Nanobody design against the core-binding (CB) domain-containing protein of the Bacillus cereus group

The binder covers a mostly helical surface of the target, a core-binding (CB) domain-containing protein from the Bacillus cereus group. This surface carries several aspartates and glutamates alongside leucine and aromatic side chains. The binder is a nanobody (VHH) of 124 residues. All structures and outcomes here come from computational prediction, not from measurement.

Target sequence: MALLRFMIKDYLEDKELSGLAPRTIQSYGDTLNEFSRWLVAEKEIINIEDITPPVIKSYLLYCSKERGNTVVTRNDKLQHLKTFFRYLEDEDIIGIRSNPTHKLKPAKTDKIIKVYSDEQIK

Starting design: QVQLVESGGGLVQAGDSLRLACAASGITGWIPLMGWFRQAPGKEREYIARIRWSTGKAYYADSVKGRYTISRDNAKNTAYLQMNSLKPEDTANYYCAAIIRTIVGGEIVSNLYWGQGTQVTVSS

This is the structural model for those sequences.
Amino acid sequence: MALLRFMIKDYLEDKELSGLAPRTIQSYGDTLNEFSRWLVAEKEIINIEDITPPVIKSYLLYCSKERGNTVVTRNDKLQHLKTFFRYLEDEDIIGIRSNPTHKLKPAKTDKIIKVYSDEQIK
Amino acid sequence: QVQLVESGGGLVQAGDSLRLACAASGITGWIPLMGWFRQAPGKEREYIARIRWSTGKAYYADSVKGRYTISRDNAKNTAYLQMNSLKPEDTANYYCAAIIRTIVGGEIVSNLYWGQGTQVTVSS
């Protein structure tokens, strides 16, 4: 059983020893630690194998609805999760069939087009 | 106390090879990762290579890929950097780095440690 919080620490340390810029490491860490805290608080999930695509969709919905994240920010968080689970796959922590992010897609953004959409649609 | 000691640096000519070693001592836990960085005068420290201790899987910066090989000796807690086809541009102080983990009060604690460096000078 692989504890999520240990694997997040392992991933961030790997990126530090790979020479990745500190700002980039911080950005990944912000998402992954928020996700871990949310999983514990809302789902009582602490193990990697208990993270499923529906659980990740629920997290992304939480980001949009409860945290007020924009579509762009929500999609950045999804990408951070995909990169992390890809690391777990590449390091043989999870099997290729066990990566819960494979089929998750970014939400469509039309930020430029919809500047006035909420006011016009009633 | 944890110490990382680099050795094997020196003055060589372009085209030569050198083998650096980094010996870790004072470890009360285990090493998940070790790596090498270098810093030339007036430049930022540059990532070179790292090795996953449990598997021996090695990773390299593009600038040294194909010329450098990182390896480890589990029994000696030592990582090696084999540097081939050295160029004057490889002149730098070479630093070893390691993540070392321990258990404190039932929690995994990890810290990043650095060696003091070993100088490599490549003359033309």

Numbering is sequential along each chain and follows no antibody scheme. Every edit is to the binder and is made on the current lead, initially the starting design.

Trial 1 makes R50→W in CDR2, where the arginine forms a salt bridge with target D14, rests against L17 and S18, and lies near the like charge of K15. The edit yields a binder predicted to be far looser. The variant has no reliable placement on the target, plausibly because tryptophan cannot supply the charge that pairs with D14.

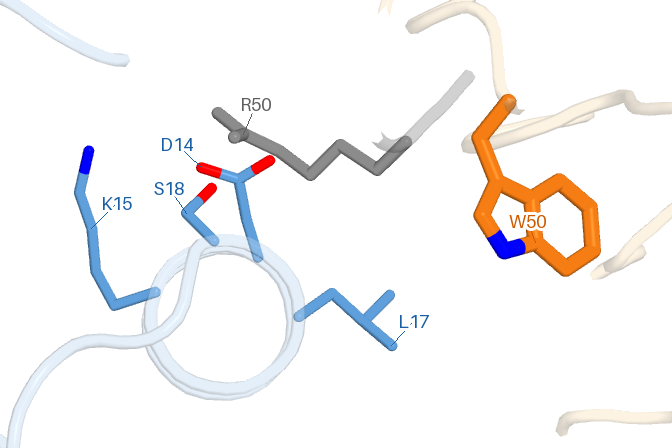
R50→W, with the old side chain in gray, the new one in orange and target D14, K15, L17 and S18 in blue. The close-ups each come from a single predicted structure, whose polar contacts are dashed; some don't hold up in repeat predictions, and the text doesn't count them.

Trial 2 combines L33→I in CDR1 with R50→H. The leucine lies against target D14 and L17, which the arginine also contacts. With these edits, binding should weaken sharply. No dependable complex emerges. Histidine is short and mostly neutral, so the salt bridge is probably lost, although the branched isoleucine may also contribute.

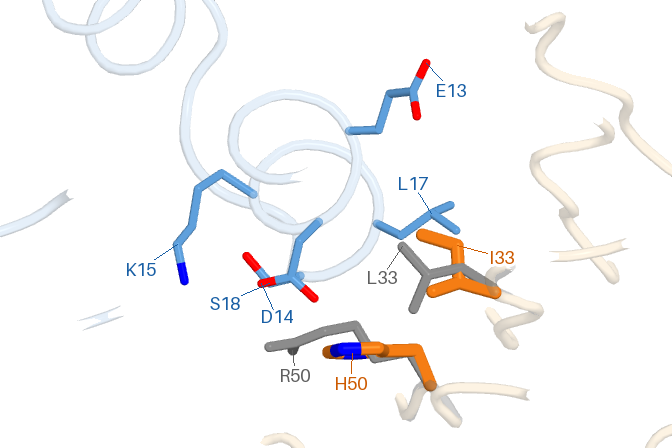
L33→I and R50→H, laid onto the earlier pose near target D14, L17 and S18.

Trial 3 makes R50→L, again replacing the partner of target D14. Predicted binding falls steeply, and the binder's position becomes uncertain. Leucine could in principle pack against target L17 and avoids repulsion from K15, so the result suggests that pairing with D14 matters more than either.

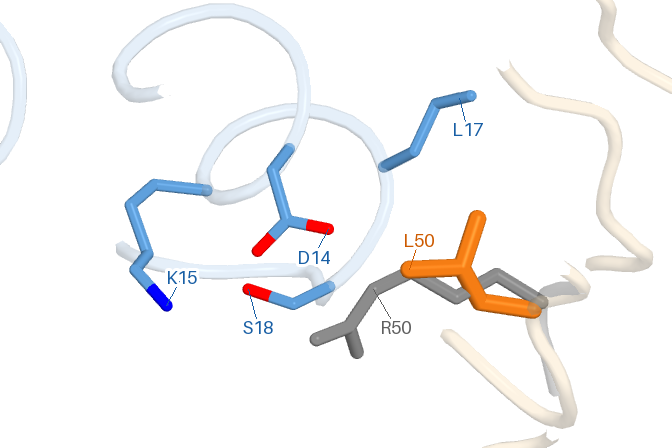
R50→L, laid onto the earlier pose near target D14, K15, L17 and S18.

Trial 4 concerns Y59→T in CDR2 and I99→R in CDR3. The tyrosine hydrogen-bonds to target E91, and the isoleucine lies against E13 and L17. Together the edits hurt predicted binding. T59 only grazes target E91, while R99 keeps E13 and forms a salt bridge with E16 but leaves L17. Binder R50 gains a salt bridge to E91, and binder L112 loses E16. The new charge pairs apparently do not repay the lost contacts, though neither edit is isolated.

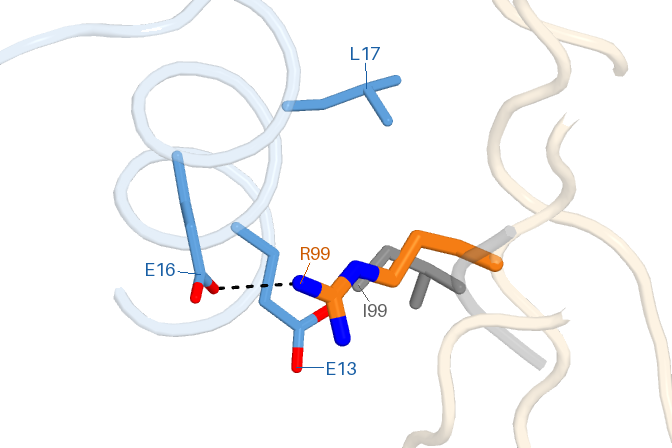
I99→R with target E13, E16 and L17.

Trial 5 pairs I99→R with R101→Y, also in CDR3. I99 touches target E13 and L17, and R101 forms salt bridges with D10 and E13. The pair yields a looser binder in the prediction. The pose shifts, with R99 pairing with target E13 and Y101 lying along F6, K9, D10 and E13, hydrogen-bonded to E13 and the D10 backbone. Binder L33 and F37 both lose target L17, which may outweigh the gains.

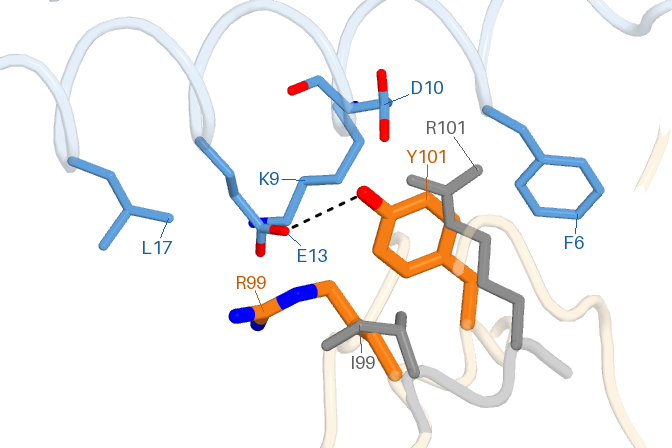
I99→R and R101→Y near target F6, K9, D10 and E13, with the old binder laid onto the new pose.

Trial 6 makes S110→N in CDR3, where the serine hydrogen-bonds to target E13. When it is applied, contact with the target should weaken greatly. No convincing bound arrangement is found. Asparagine can also donate hydrogen bonds, so the likely difficulty is its larger size or different geometry.

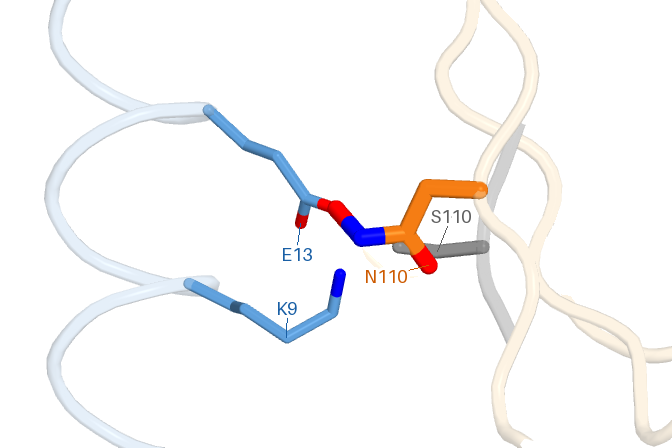
S110→N with target K9 and E13.

Trial 7 makes R50→Y and K57→E in CDR2. R50 pairs with target D14, and K57 hydrogen-bonds to the backbone of target D90. Computed binding goes far down, leaving no trustworthy pose. Removing positive charges and adding a negative one probably suits this acidic surface poorly, but the share due to K57→E is unknown.

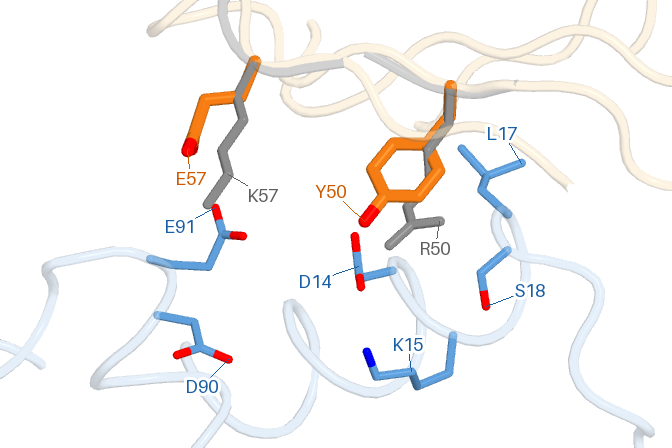
R50→Y and K57→E, laid onto the earlier pose near target D14, S18, D90 and E91.

Trial 8 turns to R52→V in CDR2. This arginine forms salt bridges with target D10, D14 and E91 and a hydrogen bond with Y87. The edit hurts modelled binding. Valine makes only glancing contact with E91, presumably leaving that cluster of acids short of a positive partner.

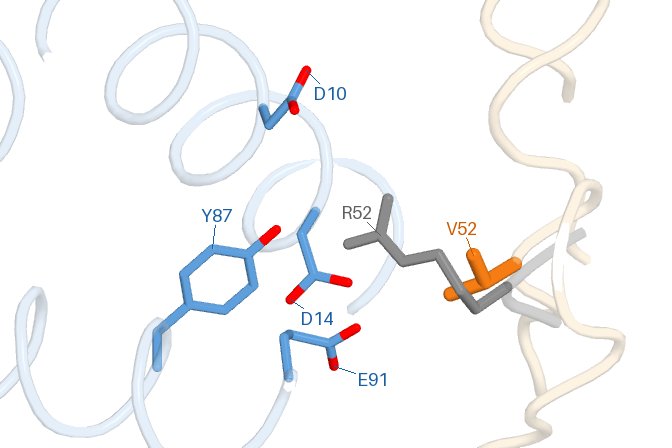
R52→V with target D10, D14, Y87 and E91.

Trial 9 makes S110→R and L112→P in CDR3, where the serine bonds to target E13 and the leucine rests on E16. These edits are expected to yield a much looser binder. The complex is too uncertain to assign contacts. Arginine may be too large despite its complementary charge, and proline may distort the loop.

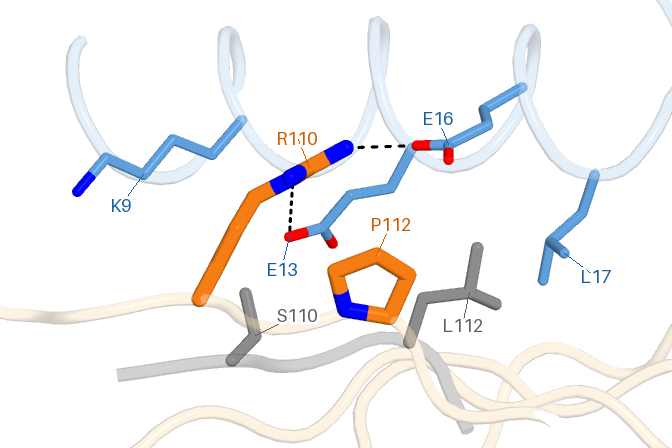
S110→R and L112→P with target K9, E13, E16 and L17.

Trial 10 makes W30→F in CDR1, at a position with no consistent target contact. With this edit, binding should persist about unchanged. Phenylalanine likewise makes no lasting contact, which probably explains the tolerance. The edit is not kept, and the starting design remains the current lead.

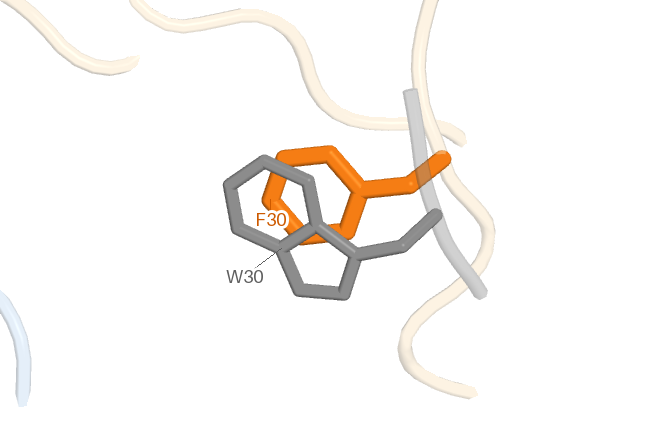
W30→F, with no target residue close enough to be drawn.

Trial 11 makes L33→D, replacing the leucine that lies against target D14 and L17. Predicted binding drops by a large margin. The variant finds no settled position, likely because aspartate puts a negative charge beside D14 and offers little nonpolar surface to L17.

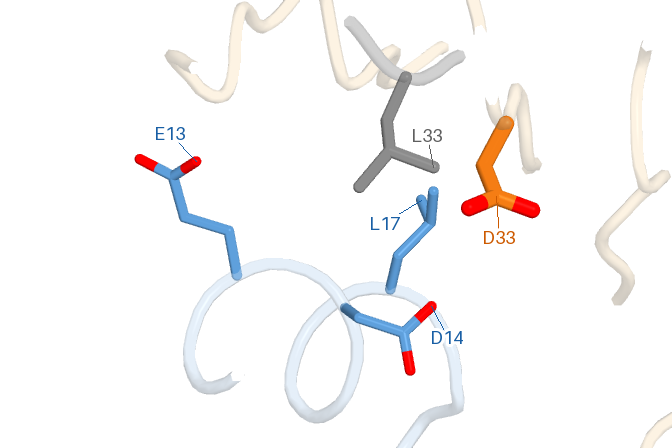
L33→D with target E13, D14 and L17.

Trial 12 examines L33→K, at the same contact with target D14 and L17. The edit helps predicted binding, and the variant becomes the current lead. Lysine keeps the packing and adds a salt bridge to D14 and a hydrogen bond to target Y87, while binder R52 gives up its own bridge to D14. The lysine's hydrocarbon stem seems to stand in for leucine as its amine engages the acid.

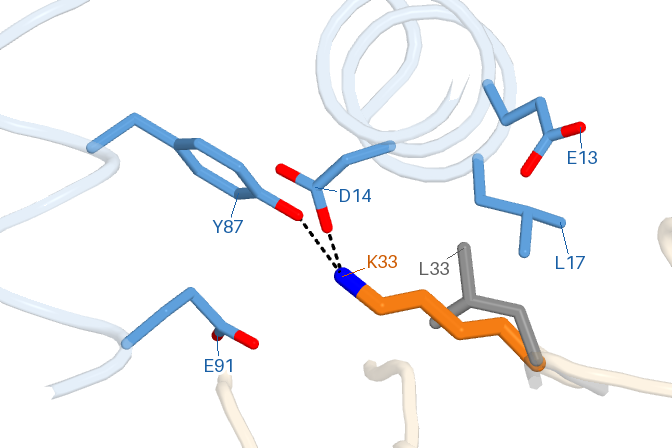
L33→K with target E13, D14, L17, Y87 and E91.

Trial 13 combines K33→E with S110→N. The lysine engages target D14, L17 and Y87, and the serine bonds to E13. The combination yields a binder modelled as far looser than the current lead, with no credible pose. Glutamate probably repels D14, but S110→N was very damaging alone and could account for the result.

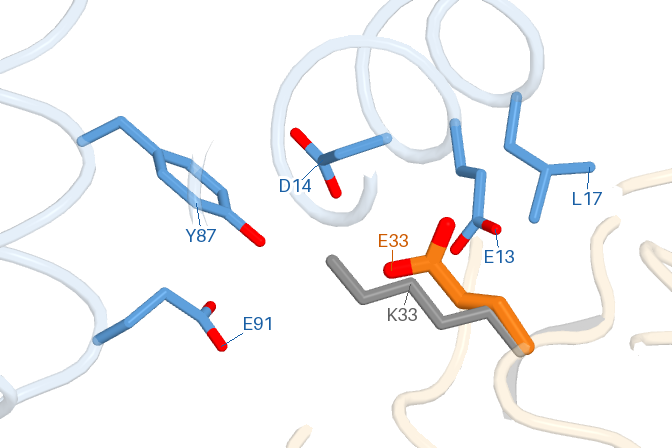
K33→E, laid onto the earlier pose near target D14, L17, Y87 and E91.

Trial 14 makes R52→S. In the current lead, the arginine forms salt bridges with target D10 and E91 and hydrogen-bonds to Y87. After the edit, binding should stay about the same, so it is not carried forward. Serine hydrogen-bonds to E91, and binder K33 and R101 gain packing on target Y87 and D10, respectively. The contrast with R52→V may reflect either the serine hydroxyl or the presence of K33 to pair with target D14.

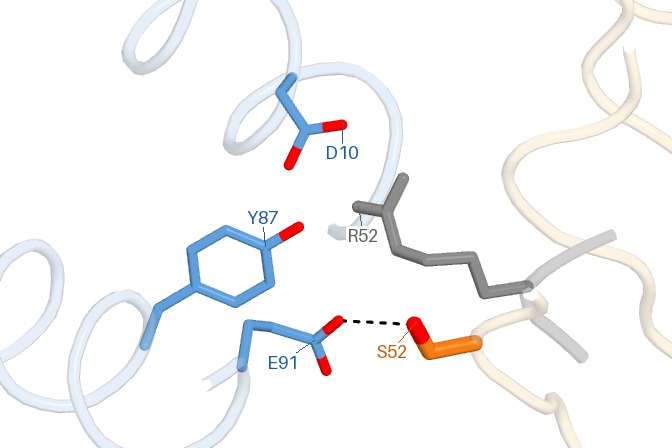
R52→S with target D10, Y87 and E91.

Trial 15 makes I99→V, shortening the side chain that touches target E13 and L17. Expected binding goes down sharply. Valine still reaches E13 but no longer L17. So large an effect from a single carbon suggests that the nonpolar contact with L17 is important, consistent with its loss in the I99→R variants.

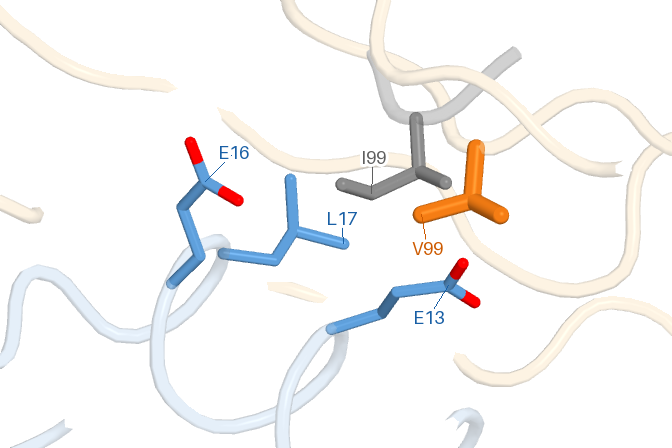
I99→V with target E13, E16 and L17.

Trial 16 considers K33→Q with I99→E. Both original residues touch target L17, with the lysine also bonding to D14 and Y87 and the isoleucine lying against E13. The pair severely hurts predicted binding, and no clear docking arrangement remains. Loss of the lysine's charge and a new acid beside E13 are both plausible causes.

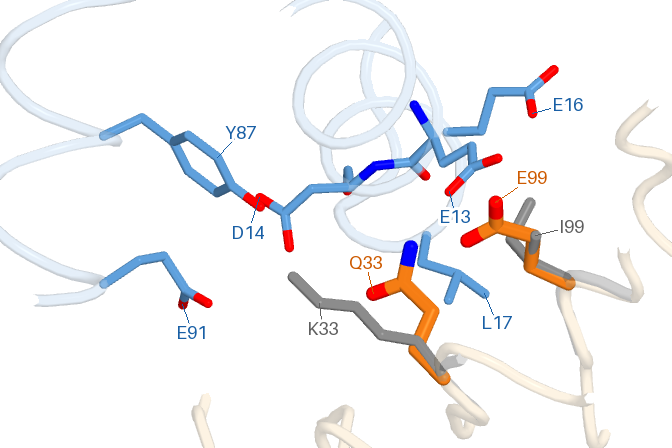
K33→Q and I99→E, laid onto the earlier pose near target E13, D14, L17 and Y87.

Trial 17 makes G35→R in CDR1, where the glycine only brushes target L17. The edit yields a far looser binder by prediction, with no reliable contacts to inspect. There is probably no room for a long side chain here, whatever its charge.

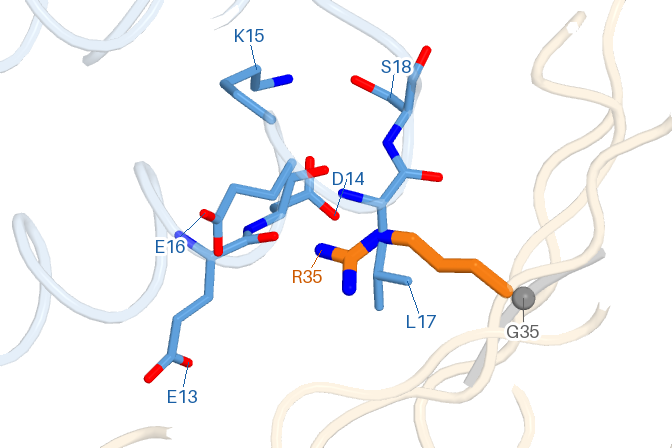
G35→R, laid onto the earlier pose near target E13, D14, L17 and S18.

Trial 18 makes R52→K and Y59→R. R52 engages target D10, Y87 and E91, and Y59 hydrogen-bonds to E91. With both applied, binding should strengthen, and the variant becomes the current lead. The pose shifts, and K52 forms a salt bridge with target E91 and a hydrogen bond to the D90 backbone, while R59 has no persistent contact. Binder R50 gains a hydrogen bond to target S18 and binder I99 reaches D14, as framework F37 and Y47 rearrange over target L17 and G19. The new fit or the added positive charge may be responsible, but the contacts do not settle this and neither edit is isolated.

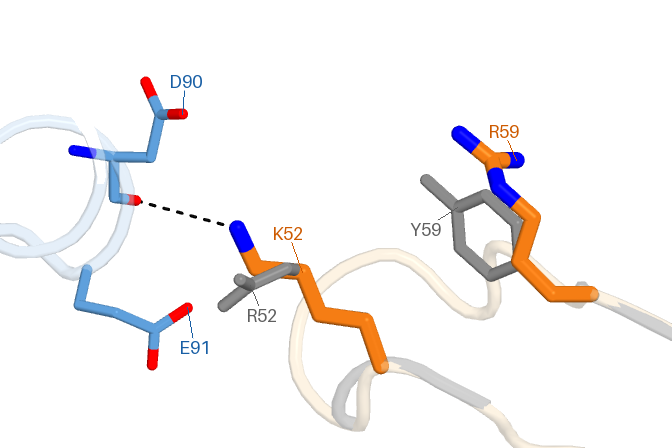
R52→K and Y59→R near target D90 and E91, with the old binder laid onto the new pose.

The best design overall carries L33→K, R52→K and Y59→R. It is predicted to bind far better than the starting design, and its interface is modelled with confidence.

Final design: QVQLVESGGGLVQAGDSLRLACAASGITGWIPKMGWFRQAPGKEREYIARIKWSTGKARYADSVKGRYTISRDNAKNTAYLQMNSLKPEDTANYYCAAIIRTIVGGEIVSNLYWGQGTQVTVSS

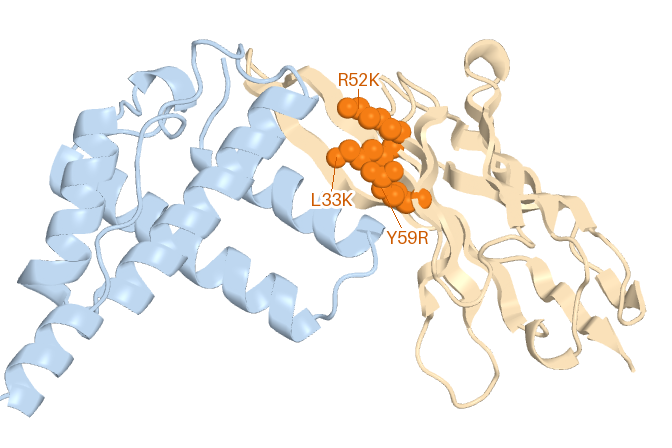
The whole final complex, with the target in pale blue, the binder in pale orange and the side chains that differ from the start as orange spheres.

The predictions favor a binder that meets the target's acids with well-placed positive charges. Arginine at binder position 50 and lysine at 33 both pair with target D14, and in the final model K33 also reaches Y87 and E91. Binder R101 pairs there with target D10 and E91. Position 52 appears more forgiving: with K33 present it tolerates serine, and lysine is favored in combination with R59.

The predictions also favor close packing around target L17, supplied by binder I99, F37 and the stem of K33, together with a small serine at 110 to hydrogen-bond to target D10 and E13. Neighboring CDR3 residues extend the interface, with E107, I108 and V109 covering the patch around target F6 and M7, and L112 resting on E13 and E16. The changes they disfavor are replacing R50, putting an acid at 33, shortening I99, and adding bulk at 35 or 110, even when that bulk carries a positive charge.